Scientist: Which surface of the target does this antibody Fv cover?

Colleague: The site spans helical segments and the C-terminal loop of the sequence used here, which comes from RepL, a replication/maintenance protein of Burkholderiales. The structures are computed, and every effect on binding reflects a model's judgment of the interface rather than a measurement.

Scientist: The target sequence is: YGRMVRVLMELSDPAGEERIVRQRLTQQDIAERVGSSREMVNRVLKELSTGGYVSVRDGRHVIHRKLPAAW

The starting heavy and light chains are: VH: EVKLVESGGGLVKPGGSLKLSCAASGFTSIVLGESWIRQTPEKRLEWVATIDGFDDETYYPDSVKGRFTISKDNARNTLYLQMSSLRSGDTALYYCTRKLLTENLTVVWGQGTTVTVSS VL: DVLMTQTPLSLPVSLGDQASISCRSSQSLLDSEGDSDFEWYLQKPGQSPKLLIYKVSNRASGVPDRFSGSGSGTDFTLKISRVEAEDLGVYYCFQYSHSPPTFGSGTKLEIK

In silico complex, binder last:
């Protein structure tokens, strides 16, 4: 999870009160970058979306709230 | 109903070793991370170790780094803390915790297991 | 390490009083998004700590609305509008904006 947060923060830019991921990344693209399975990435992204942390706009991930930490 | 139960505490001499376990039950939410936090006899709370819920990356403060190892067994739903080179300063009530990805974020604590390091 | 300084260390009250507990961090907990990874915990006698407030001001599930948190940066406050017997115990502030995560020394809320 921490690796996924780092990747999303590194690949995103601030846009007002949000951060927008510059590239249109698939779940597989994210999985390869963090060294995880696509299925695990999908599960995490669904829960983050349910919690209002992340959404997808025009194929790009948008970060709405500070992503939670493991601790 | 979610529950964490620590075990494996006891009395050990300085320089000794001990392995703590934390059995988990009833969890359905995504676990972001699992931690050990200890409470000293002076009632101070100290973070001891965390393991990431996904990539299994481990984190330690300098006070225990190299002496303590956090690990988990997902098949048994159990968290471990292997402690070695124990010192009197490691005497504490050791809690395990889970941080859950819920809408409001949830942290679950066990009841703790006591480790006493004394000659 | 970020030092979390709580004041007072002991807070004697009568039931029904308002209580105010302060926590100050040695470094700013404010991130670039305006958030702080700051929590309050309550440890009642004989129990494990329980989350009371997360992200400075949000009440955890089941926490009565007489608890409120506020603050920013380095200065944080927990207020209890009317103290009840079940509120007695030790309150800890906690930060995880900086590694390692650290707790305050605790504030004991007790009867006069």
């Amino acid at each position: 999870y921490g690796r996924m947060v780092r990747v999303l923060m590194e690949l995103s830019d601030p846009a007002g009160e949000e951060r927008i991921v510059r590239q249109r990344l698939t779940q597989q693209d994210i999985a390869e970058r963090v060294g995880s399975s696509r299925e695990m990435v999908n599960r995490v992204l669904k829960e983050l979306s349910t919690g209002g942390y992340v959404s997808v706009r025009d194929g790009r991930h948008v970060i709405h709230r500070k992503l939670p930490a493991a601790w | 109903e979610v529950k964490l139960v620590e075990s494996g505490g006891g009395l050990v001499k300085p320089g000794g070793s001990l392995k703590l376990s934390c059995a988990a039950s009833g969890f359905t939410s995504i676990v972001l991370g699992e931690s050990w936090i200890r409470q000293t006899p002076e009632k101070r709370l100290e973070w001891v170790a965390t393991i990431d819920g996904f990539d299994d990356e481990t984190y330690y403060p300098d006070s225990v780094k190299g002496r303590f190892t956090i690990s988990k067994d997902n098949a048994r739903n159990t968290l471990y803390l292997q402690m070695s080179s124990l010192r009197s300063g490691d005497t504490a009530l050791y809690y395990c915790t889970r941080k859950l990805l819920t809408e409001n974020l949830t942290v679950v604590w066990g009841q703790g297991t006591t480790v006493t390091v004394s000659s | 390490d970020v030092l979390m300084t709580q004041t007072p260390l002991s807070l004697p009250v009568s039931l029904g009083d308002q209580a105010s507990i302060s926590c100050r961090s040695s470094q700013s907990l404010l991130d670039s998004e305006g958030d702080s990874d700051f929590e309050w915990y309550l440890q009642k006698p004989g129990q494990s700590p329980k989350l009371l407030i997360y992200k400075v001001s949000n009440r955890a599930s089941g926490v009565p609305d007489r608890f409120s948190g506020s603050g920013s940066g380095t200065d944080f406050t927990l207020k209890i509008s009317r103290v009840e017997a079940e509120d007695l115990g030790v309150y800890y502030c906690f930060q995880y904006s900086h590694s390692p995560p650290t707790f305050g020394s605790g504030t004991k809320l007790e009867i006069k």

Numbering runs sequentially along each chain, not by an antibody scheme. Binder residues are called heavy or light, and all others are the target's. Each variant is made from, and compared with, the best design so far, the parent sequence.

What happens with heavy Phe54→Ile and light Glu33→Asp?

Colleague: Predicted affinity increases greatly, and this becomes the parent sequence. The starting design has no reliable placement, but now heavy Ile54 in CDR-H2 rests against target Tyr1, Met40 and Val44, a plausible home for a branched hydrophobe. Light Asp33 in CDR-L1 makes no consistent contact, though the two effects cannot be separated.

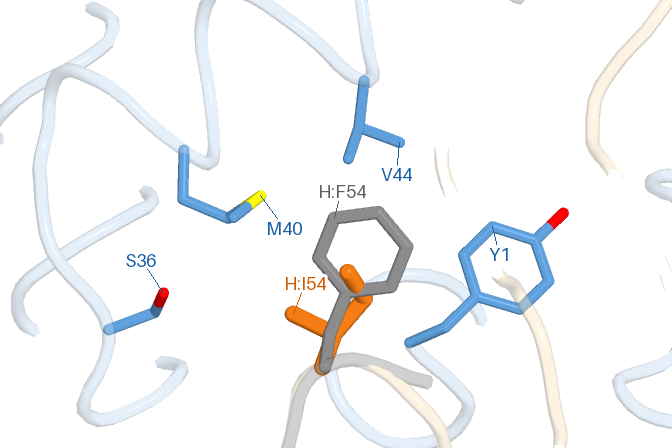
Heavy Phe54→Ile, with the old side chain gray, the new one orange, and target Tyr1, Ser36, Met40 and Val44 blue. Dashes in these pictures mark polar contacts in a single prediction; the description keeps to bonds found in a majority of the models.

Scientist: What about heavy Ile30→Phe, Asp52→Lys, Ile54→Phe and Asp55→Glu?

Colleague: That variant comes out far behind in the prediction and cannot be placed reliably. In the parent sequence, heavy Ile30 in CDR-H1 lies against target Arg43, Val44 and Glu47, while both aspartates hydrogen-bond to the target's N-terminal backbone. Added bulk or the charge reversal could disrupt this arrangement.

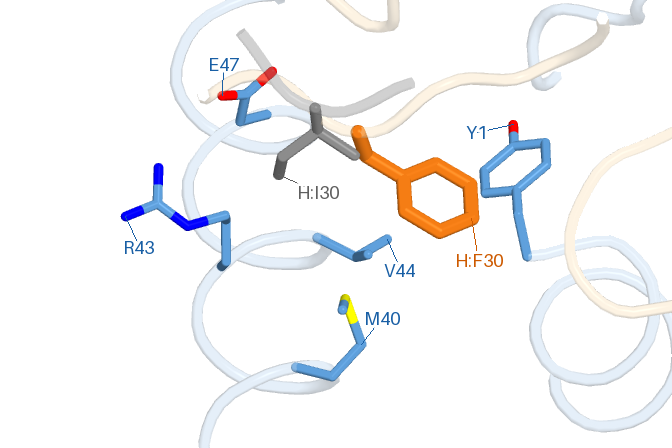
Heavy Ile30→Phe beside target Tyr1, Met40, Arg43, Val44 and Glu47.

Scientist: And heavy Glu103→Gly alone, in CDR-H3?

Colleague: Predicted binding is essentially unchanged, so the parent sequence stays. The glutamate has no lasting contact to lose, and glycine only grazes target Tyr53. Heavy Leu101 picks up target Val44, with no evident benefit.

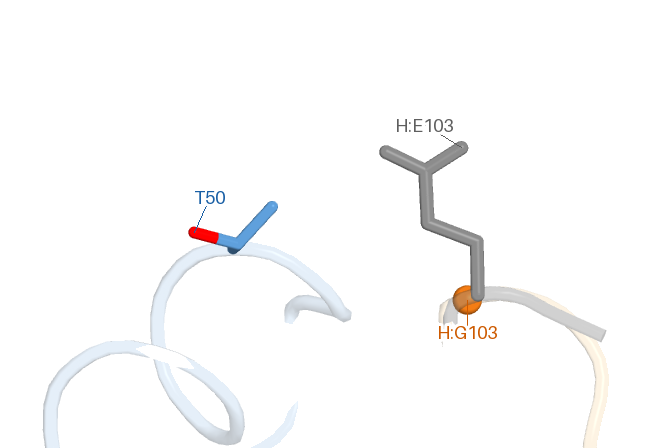
Heavy Glu103→Gly near target Thr50.

Scientist: How does heavy Asp55→Glu with heavy Leu105→Gly fare?

Colleague: The pair is predicted to impair binding. Heavy Glu55 keeps the backbone hydrogen bonds to target Tyr1, Gly2 and Arg3 and adds Met4. In CDR-H3, however, glycine gives up the leucine's packing against target Pro68, and heavy Lys99 stops packing against target Ala69. Those losses seem the likelier cause.

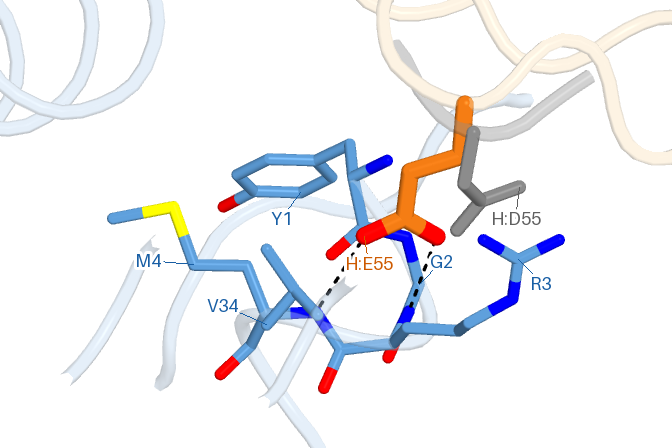
Heavy Asp55→Glu with target Tyr1, Gly2, Arg3, Met4 and Val34.

Scientist: Suppose heavy Asp52→Lys, Ile54→Phe, Asp55→Glu and Leu105→Gly come together?

Colleague: Predicted affinity decreases sharply, with no dependable pose. These edits alter the backbone-binding aspartates and two hydrophobic contacts at once, so none can be blamed individually.

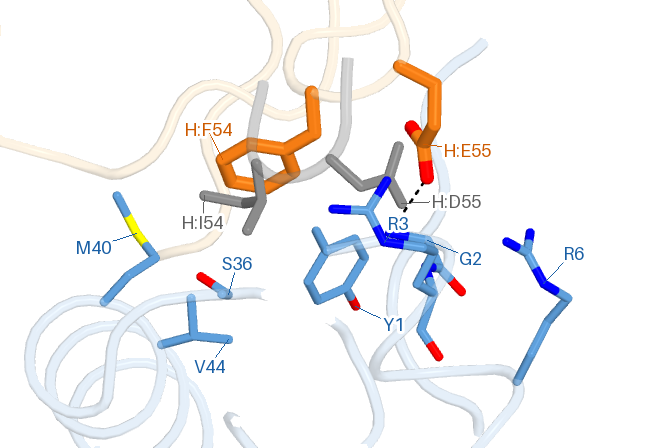
Heavy Ile54→Phe and Asp55→Glu among target Tyr1, Gly2, Arg3, Met40 and Val44.

Scientist: What of heavy Ile30→Leu and Ile54→Trp, with light Asp33→Pro and Pro101→Ser?

Colleague: They come out far behind in the prediction, and the binder's position is uncertain. Tryptophan may be too large for the spot heavy Ile54 fills, and serine replaces the CDR-L3 proline that sits against target Trp71. The new proline might also distort CDR-L1.

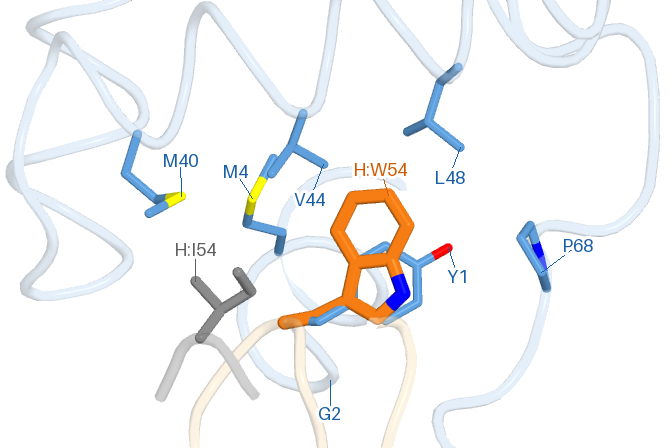
Heavy Ile54→Trp, laid onto the earlier design's pose, near target Tyr1, Met4, Met40 and Val44.

Scientist: What does heavy Gly33→Arg do?

Colleague: By itself it is predicted to impair binding severely. This CDR-H1 glycine just brushes target Ala70, and with arginine no convincing pose emerges. There is probably too little room for a long, charged side chain.

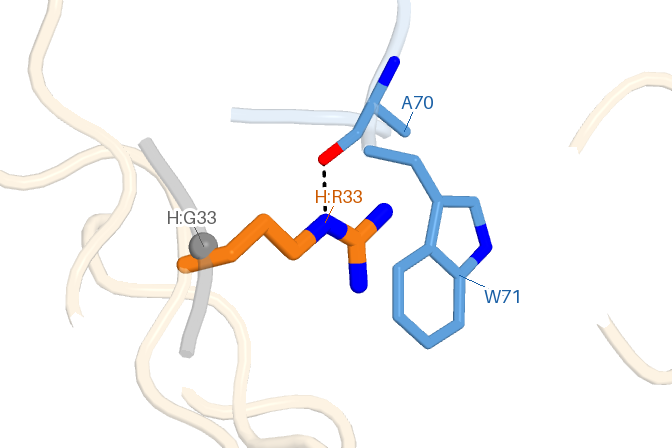
Heavy Gly33→Arg beside target Ala70 and Trp71.

Scientist: How about heavy Ile30→Leu, Leu32→Ile and Glu103→Gly, plus light Asp31→Glu?

Colleague: This variant comes out ahead in the prediction and becomes the parent sequence. Heavy Leu30 trades target Glu47 for Met40, while heavy Ile32 keeps target Tyr1 but leaves Pro68. Heavy Gly103 forms a backbone hydrogen bond to target Glu47, and the longer light Glu31 adds packing to its salt bridge with target Lys66. Elsewhere, heavy Thr50 reaches target Ala70 and light Asp37 reaches target Lys66, though heavy Ile54 loses target Val44. Several small adjustments may add up.

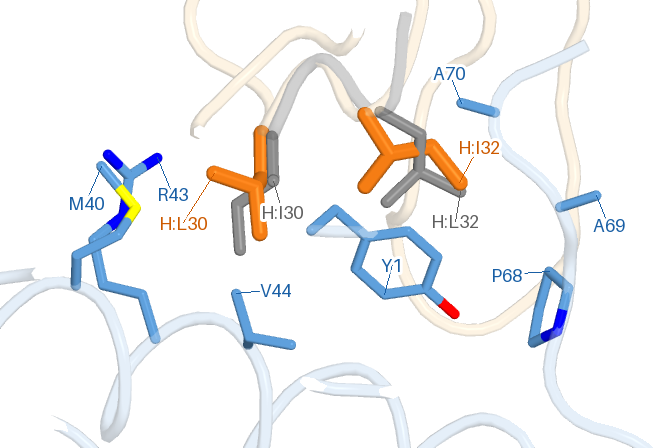
Heavy Ile30→Leu and Leu32→Ile with target Tyr1, Met40, Arg43, Val44 and Pro68.

Scientist: And heavy Ile32→Leu, Ile54→Phe and Gly103→Glu, with light Glu31→Asp?

Colleague: There is a large decrease in predicted affinity. Three edits restore residues of the previous parent sequence. Heavy Phe54 does reach target Tyr1, Met40 and Val44, but neighbouring heavy Asp55 loses its backbone bonds to target Tyr1 and Gly2, gaining a salt bridge to Arg3. The ring may shift CDR-H2, although its effect is not isolated.

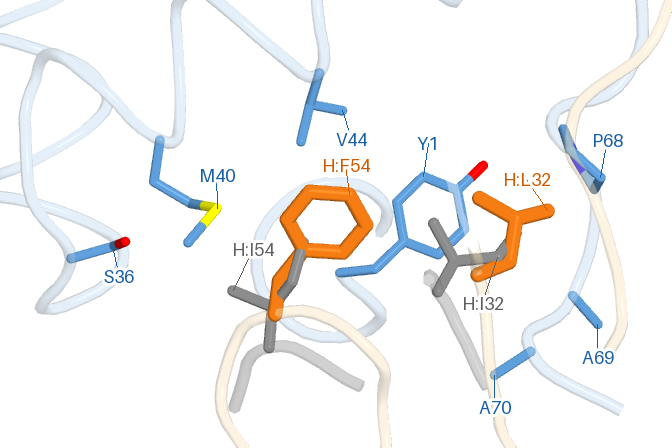
Heavy Ile54→Phe and Ile32→Leu with target Tyr1, Met40, Val44 and Pro68.

Scientist: What happens with light Lys55→Trp, in CDR-L2?

Colleague: It is predicted to improve binding and is carried forward. The lysine hydrogen-bonds to the backbone of target Lys66, whereas tryptophan spreads across Tyr53, Lys66, Leu67 and Pro68. A broad ring on this largely nonpolar patch apparently outweighs that bond and other losses, including heavy Glu57's salt bridge to target Arg6.

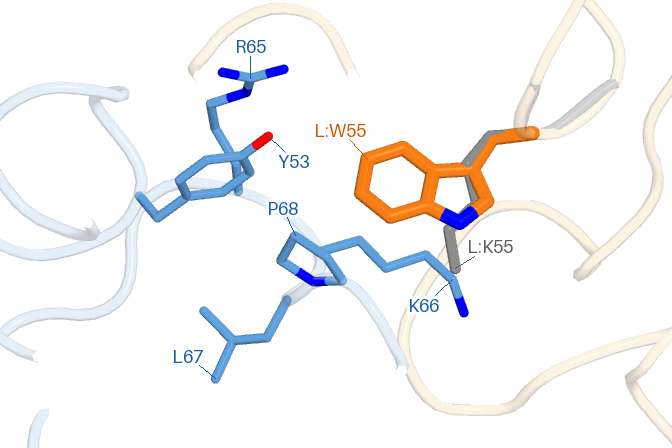
Light Lys55→Trp, with the old binder laid onto the new pose, beside target Tyr53 and Arg65 through Pro68.

Scientist: Take heavy Thr58→Lys and Asn104→Gly, with light Glu31→Asp and Trp55→Lys. What then?

Colleague: The variant falls far behind in the prediction. The tryptophan's packing disappears, and light Lys55 sits near the likewise positive target Arg65. The other edited positions make little contact before or after, which suggests the lost ring matters, though heavy Asp55 also loses its bond to target Gly2.

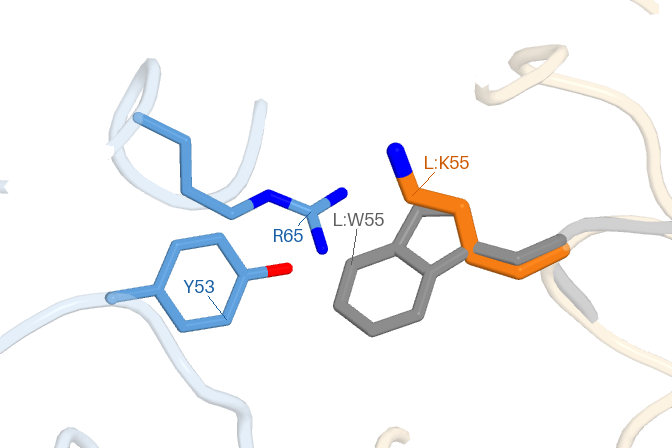
Light Trp55→Lys, with the old binder laid onto the new pose, near target Tyr53 and Arg65.

Scientist: What about heavy Ile54→Asp, Lys99→Ser and Leu101→Ile, with light Asp33→Pro?

Colleague: Predicted affinity decreases steeply. Heavy Asp54 puts a charge against hydrophobic target Tyr1 and Met40. Heavy Ser99 seems too short to keep the lysine's backbone bonds to target Ala69 and Trp71, and heavy Ile101 exchanges target Glu47 and Leu48 for Tyr53. Proline also removes the salt bridge that light Asp33 now makes with target Lys66. Any of these could contribute.

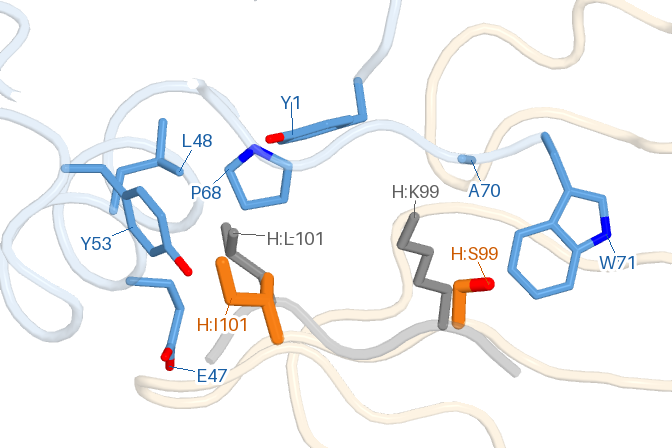
Heavy Leu101→Ile and Lys99→Ser among target Glu47, Leu48, Tyr53, Pro68 and Trp71.

Scientist: And heavy Leu30→Tyr with light Asp33→Lys?

Colleague: Together they are predicted to impair binding greatly. Light Lys33 forfeits the bridge to target Lys66 and approaches another positive residue, target Arg19. Heavy Tyr30 swaps target Arg43 for Met40, and heavy Asp55 loses its hold on the N-terminal backbone. Repulsion and bulk are both plausible causes.

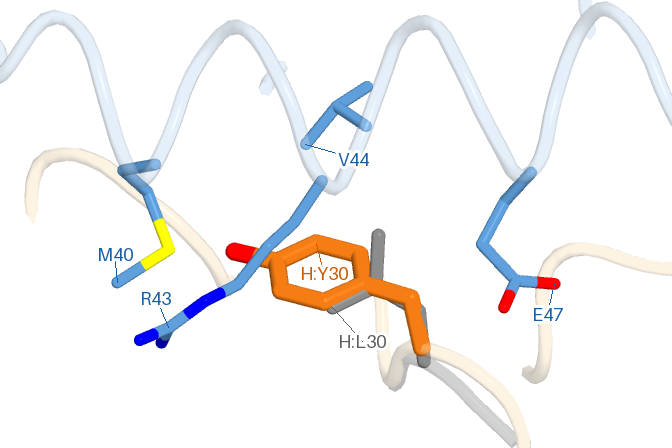
Heavy Leu30→Tyr beside target Met40, Arg43, Val44 and Glu47.

Scientist: How does heavy Asp55→Glu do alone?

Colleague: It comes out level in the prediction and is not kept. Glutamate preserves the backbone bonds to target Tyr1, Gly2 and Arg3 and extends to Met4, so either acid seems to serve. That points to heavy Leu105→Gly as the liability in their earlier pairing, albeit on a different parent sequence.

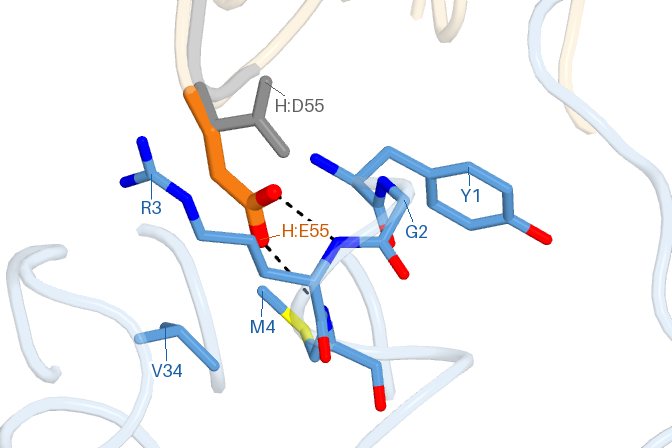
Heavy Asp55→Glu near target Tyr1 through Met4 and Val34.

Scientist: What of light Leu30→Val and Pro101→Leu?

Colleague: Predicted affinity hardly moves, and the parent sequence stands. Neither residue at light position 30 engages the target consistently, and light Leu101 appears to replace proline adequately against target Trp71.

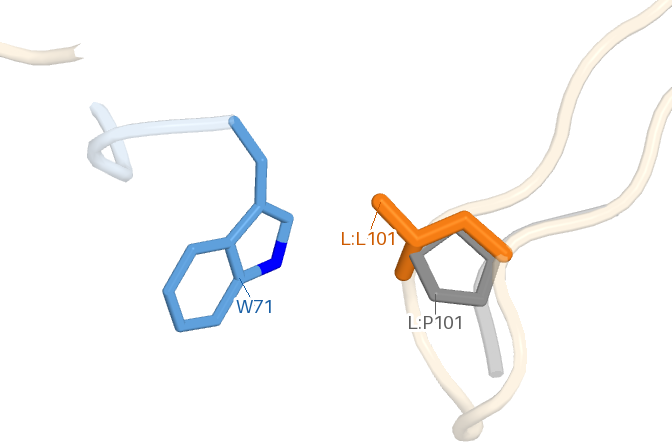
Light Pro101→Leu beside target Trp71.

Scientist: And Leu30→Val on the heavy chain?

Colleague: No real change in binding is predicted, so leucine stays. The shorter valine keeps target Arg43 and Glu47 but lets go of Val44, suggesting this particular contact is dispensable.

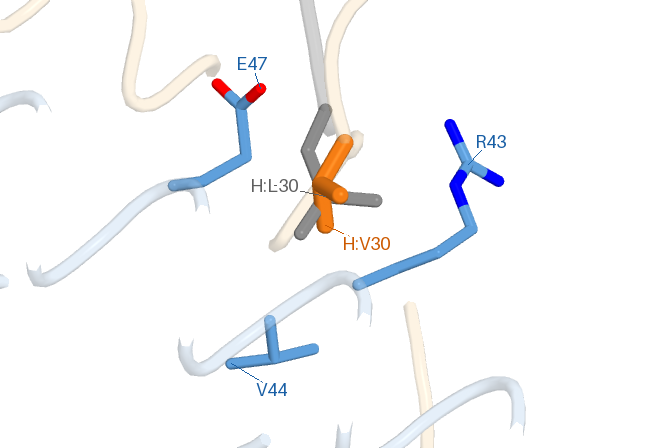
Heavy Leu30→Val with target Arg43, Val44 and Glu47.

Scientist: What does heavy Glu34→Gln do?

Colleague: It roughly ties with the parent sequence in the prediction and is not adopted. Neither side chain at this CDR-H1 position keeps contact with the target, which may be why the charge matters little.

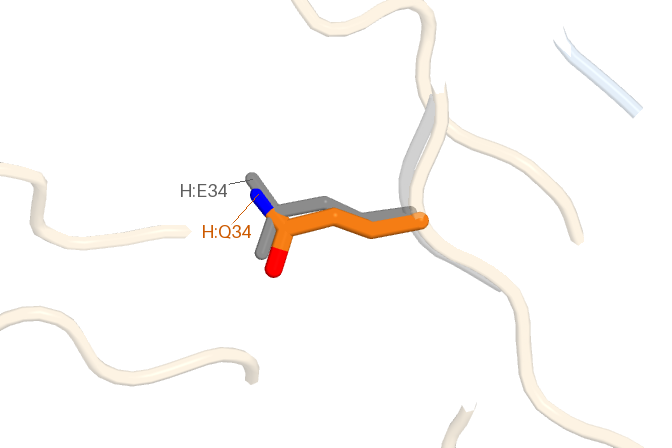
Heavy Glu34→Gln, with no target residue close enough to draw.

Scientist: How about heavy Asp55→Glu and Glu57→Arg, with light Asp33→Phe and Trp55→Lys?

Colleague: That combination comes out far behind in the prediction. Light Phe33 touches target Glu18, Arg19 and Ile63 through Lys66, but sacrifices the salt bridge to Lys66. Light Lys55 only skims target Arg65 and Lys66. Heavy Arg57 loses the bridge to target Arg3 and sits near positive Arg6, which now pairs with heavy Glu55. The new contacts apparently cannot offset the lost charge pairs and tryptophan.

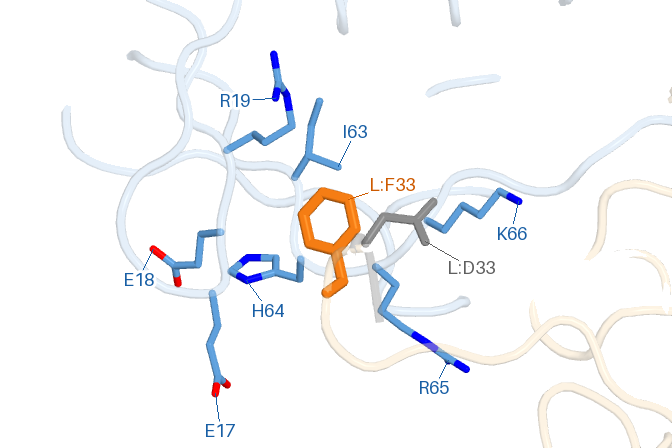
Light Asp33→Phe, with the old binder laid onto the new pose, near target Glu17 through Arg19 and Ile63 through Lys66.

Scientist: Which design is best overall?

Colleague: The variant that introduces light Trp55, which is far ahead of the start in the prediction, with moderate confidence in its interface. It carries heavy Ile30→Leu, Leu32→Ile, Phe54→Ile and Glu103→Gly, and light Asp31→Glu, Glu33→Asp and Lys55→Trp.

Its sequences are: VH: EVKLVESGGGLVKPGGSLKLSCAASGFTSLVIGESWIRQTPEKRLEWVATIDGIDDETYYPDSVKGRFTISKDNARNTLYLQMSSLRSGDTALYYCTRKLLTGNLTVVWGQGTTVTVSS VL: DVLMTQTPLSLPVSLGDQASISCRSSQSLLESDGDSDFEWYLQKPGQSPKLLIYWVSNRASGVPDRFSGSGSGTDFTLKISRVEAEDLGVYYCFQYSHSPPTFGSGTKLEIK

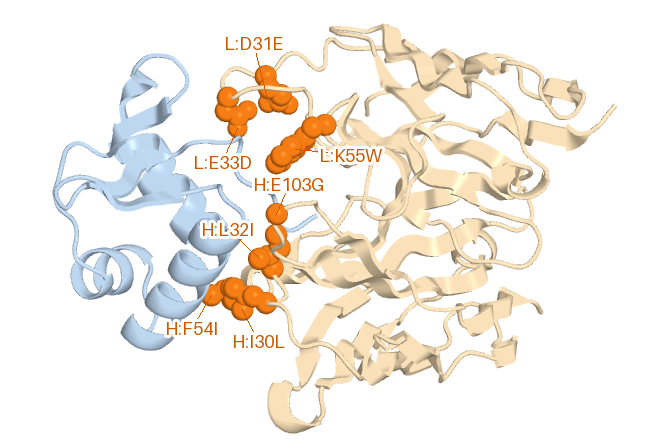
The whole final complex, with the target pale blue, the binder pale orange and side chains that differ from the start as orange spheres.

Scientist: So what does this target want from a binder?

Colleague: The predictions favor aliphatic side chains around target Tyr1 and the helix bearing Met40 and Val44: isoleucine at heavy 32 and 54, and leucine or valine at heavy 30. They favor acids at the target's N-terminus, where heavy Asp52 and either acid at heavy 55 bind the backbone and heavy Glu57 pairs with target Arg3.

Along the C-terminal loop, they favor tryptophan at light 55, the only gain traced to a single edit, with heavy Leu101 and Leu105 against target Pro68. Light Asp33 and Asp37 pair with target Lys66, heavy Lys99 and the backbone of heavy Gly103 supply hydrogen bonds, and heavy Tyr59, light Tyr96 and proline or leucine at light 101 meet target Trp71.

They argue against arginine at heavy 33. With less certainty, because those edits come in groups, they also disfavor aromatics at heavy 30 or 54, a charge at heavy 54, short side chains at heavy 99 or 105, and positive residues replacing the acids that face the target's N-terminus and Lys66.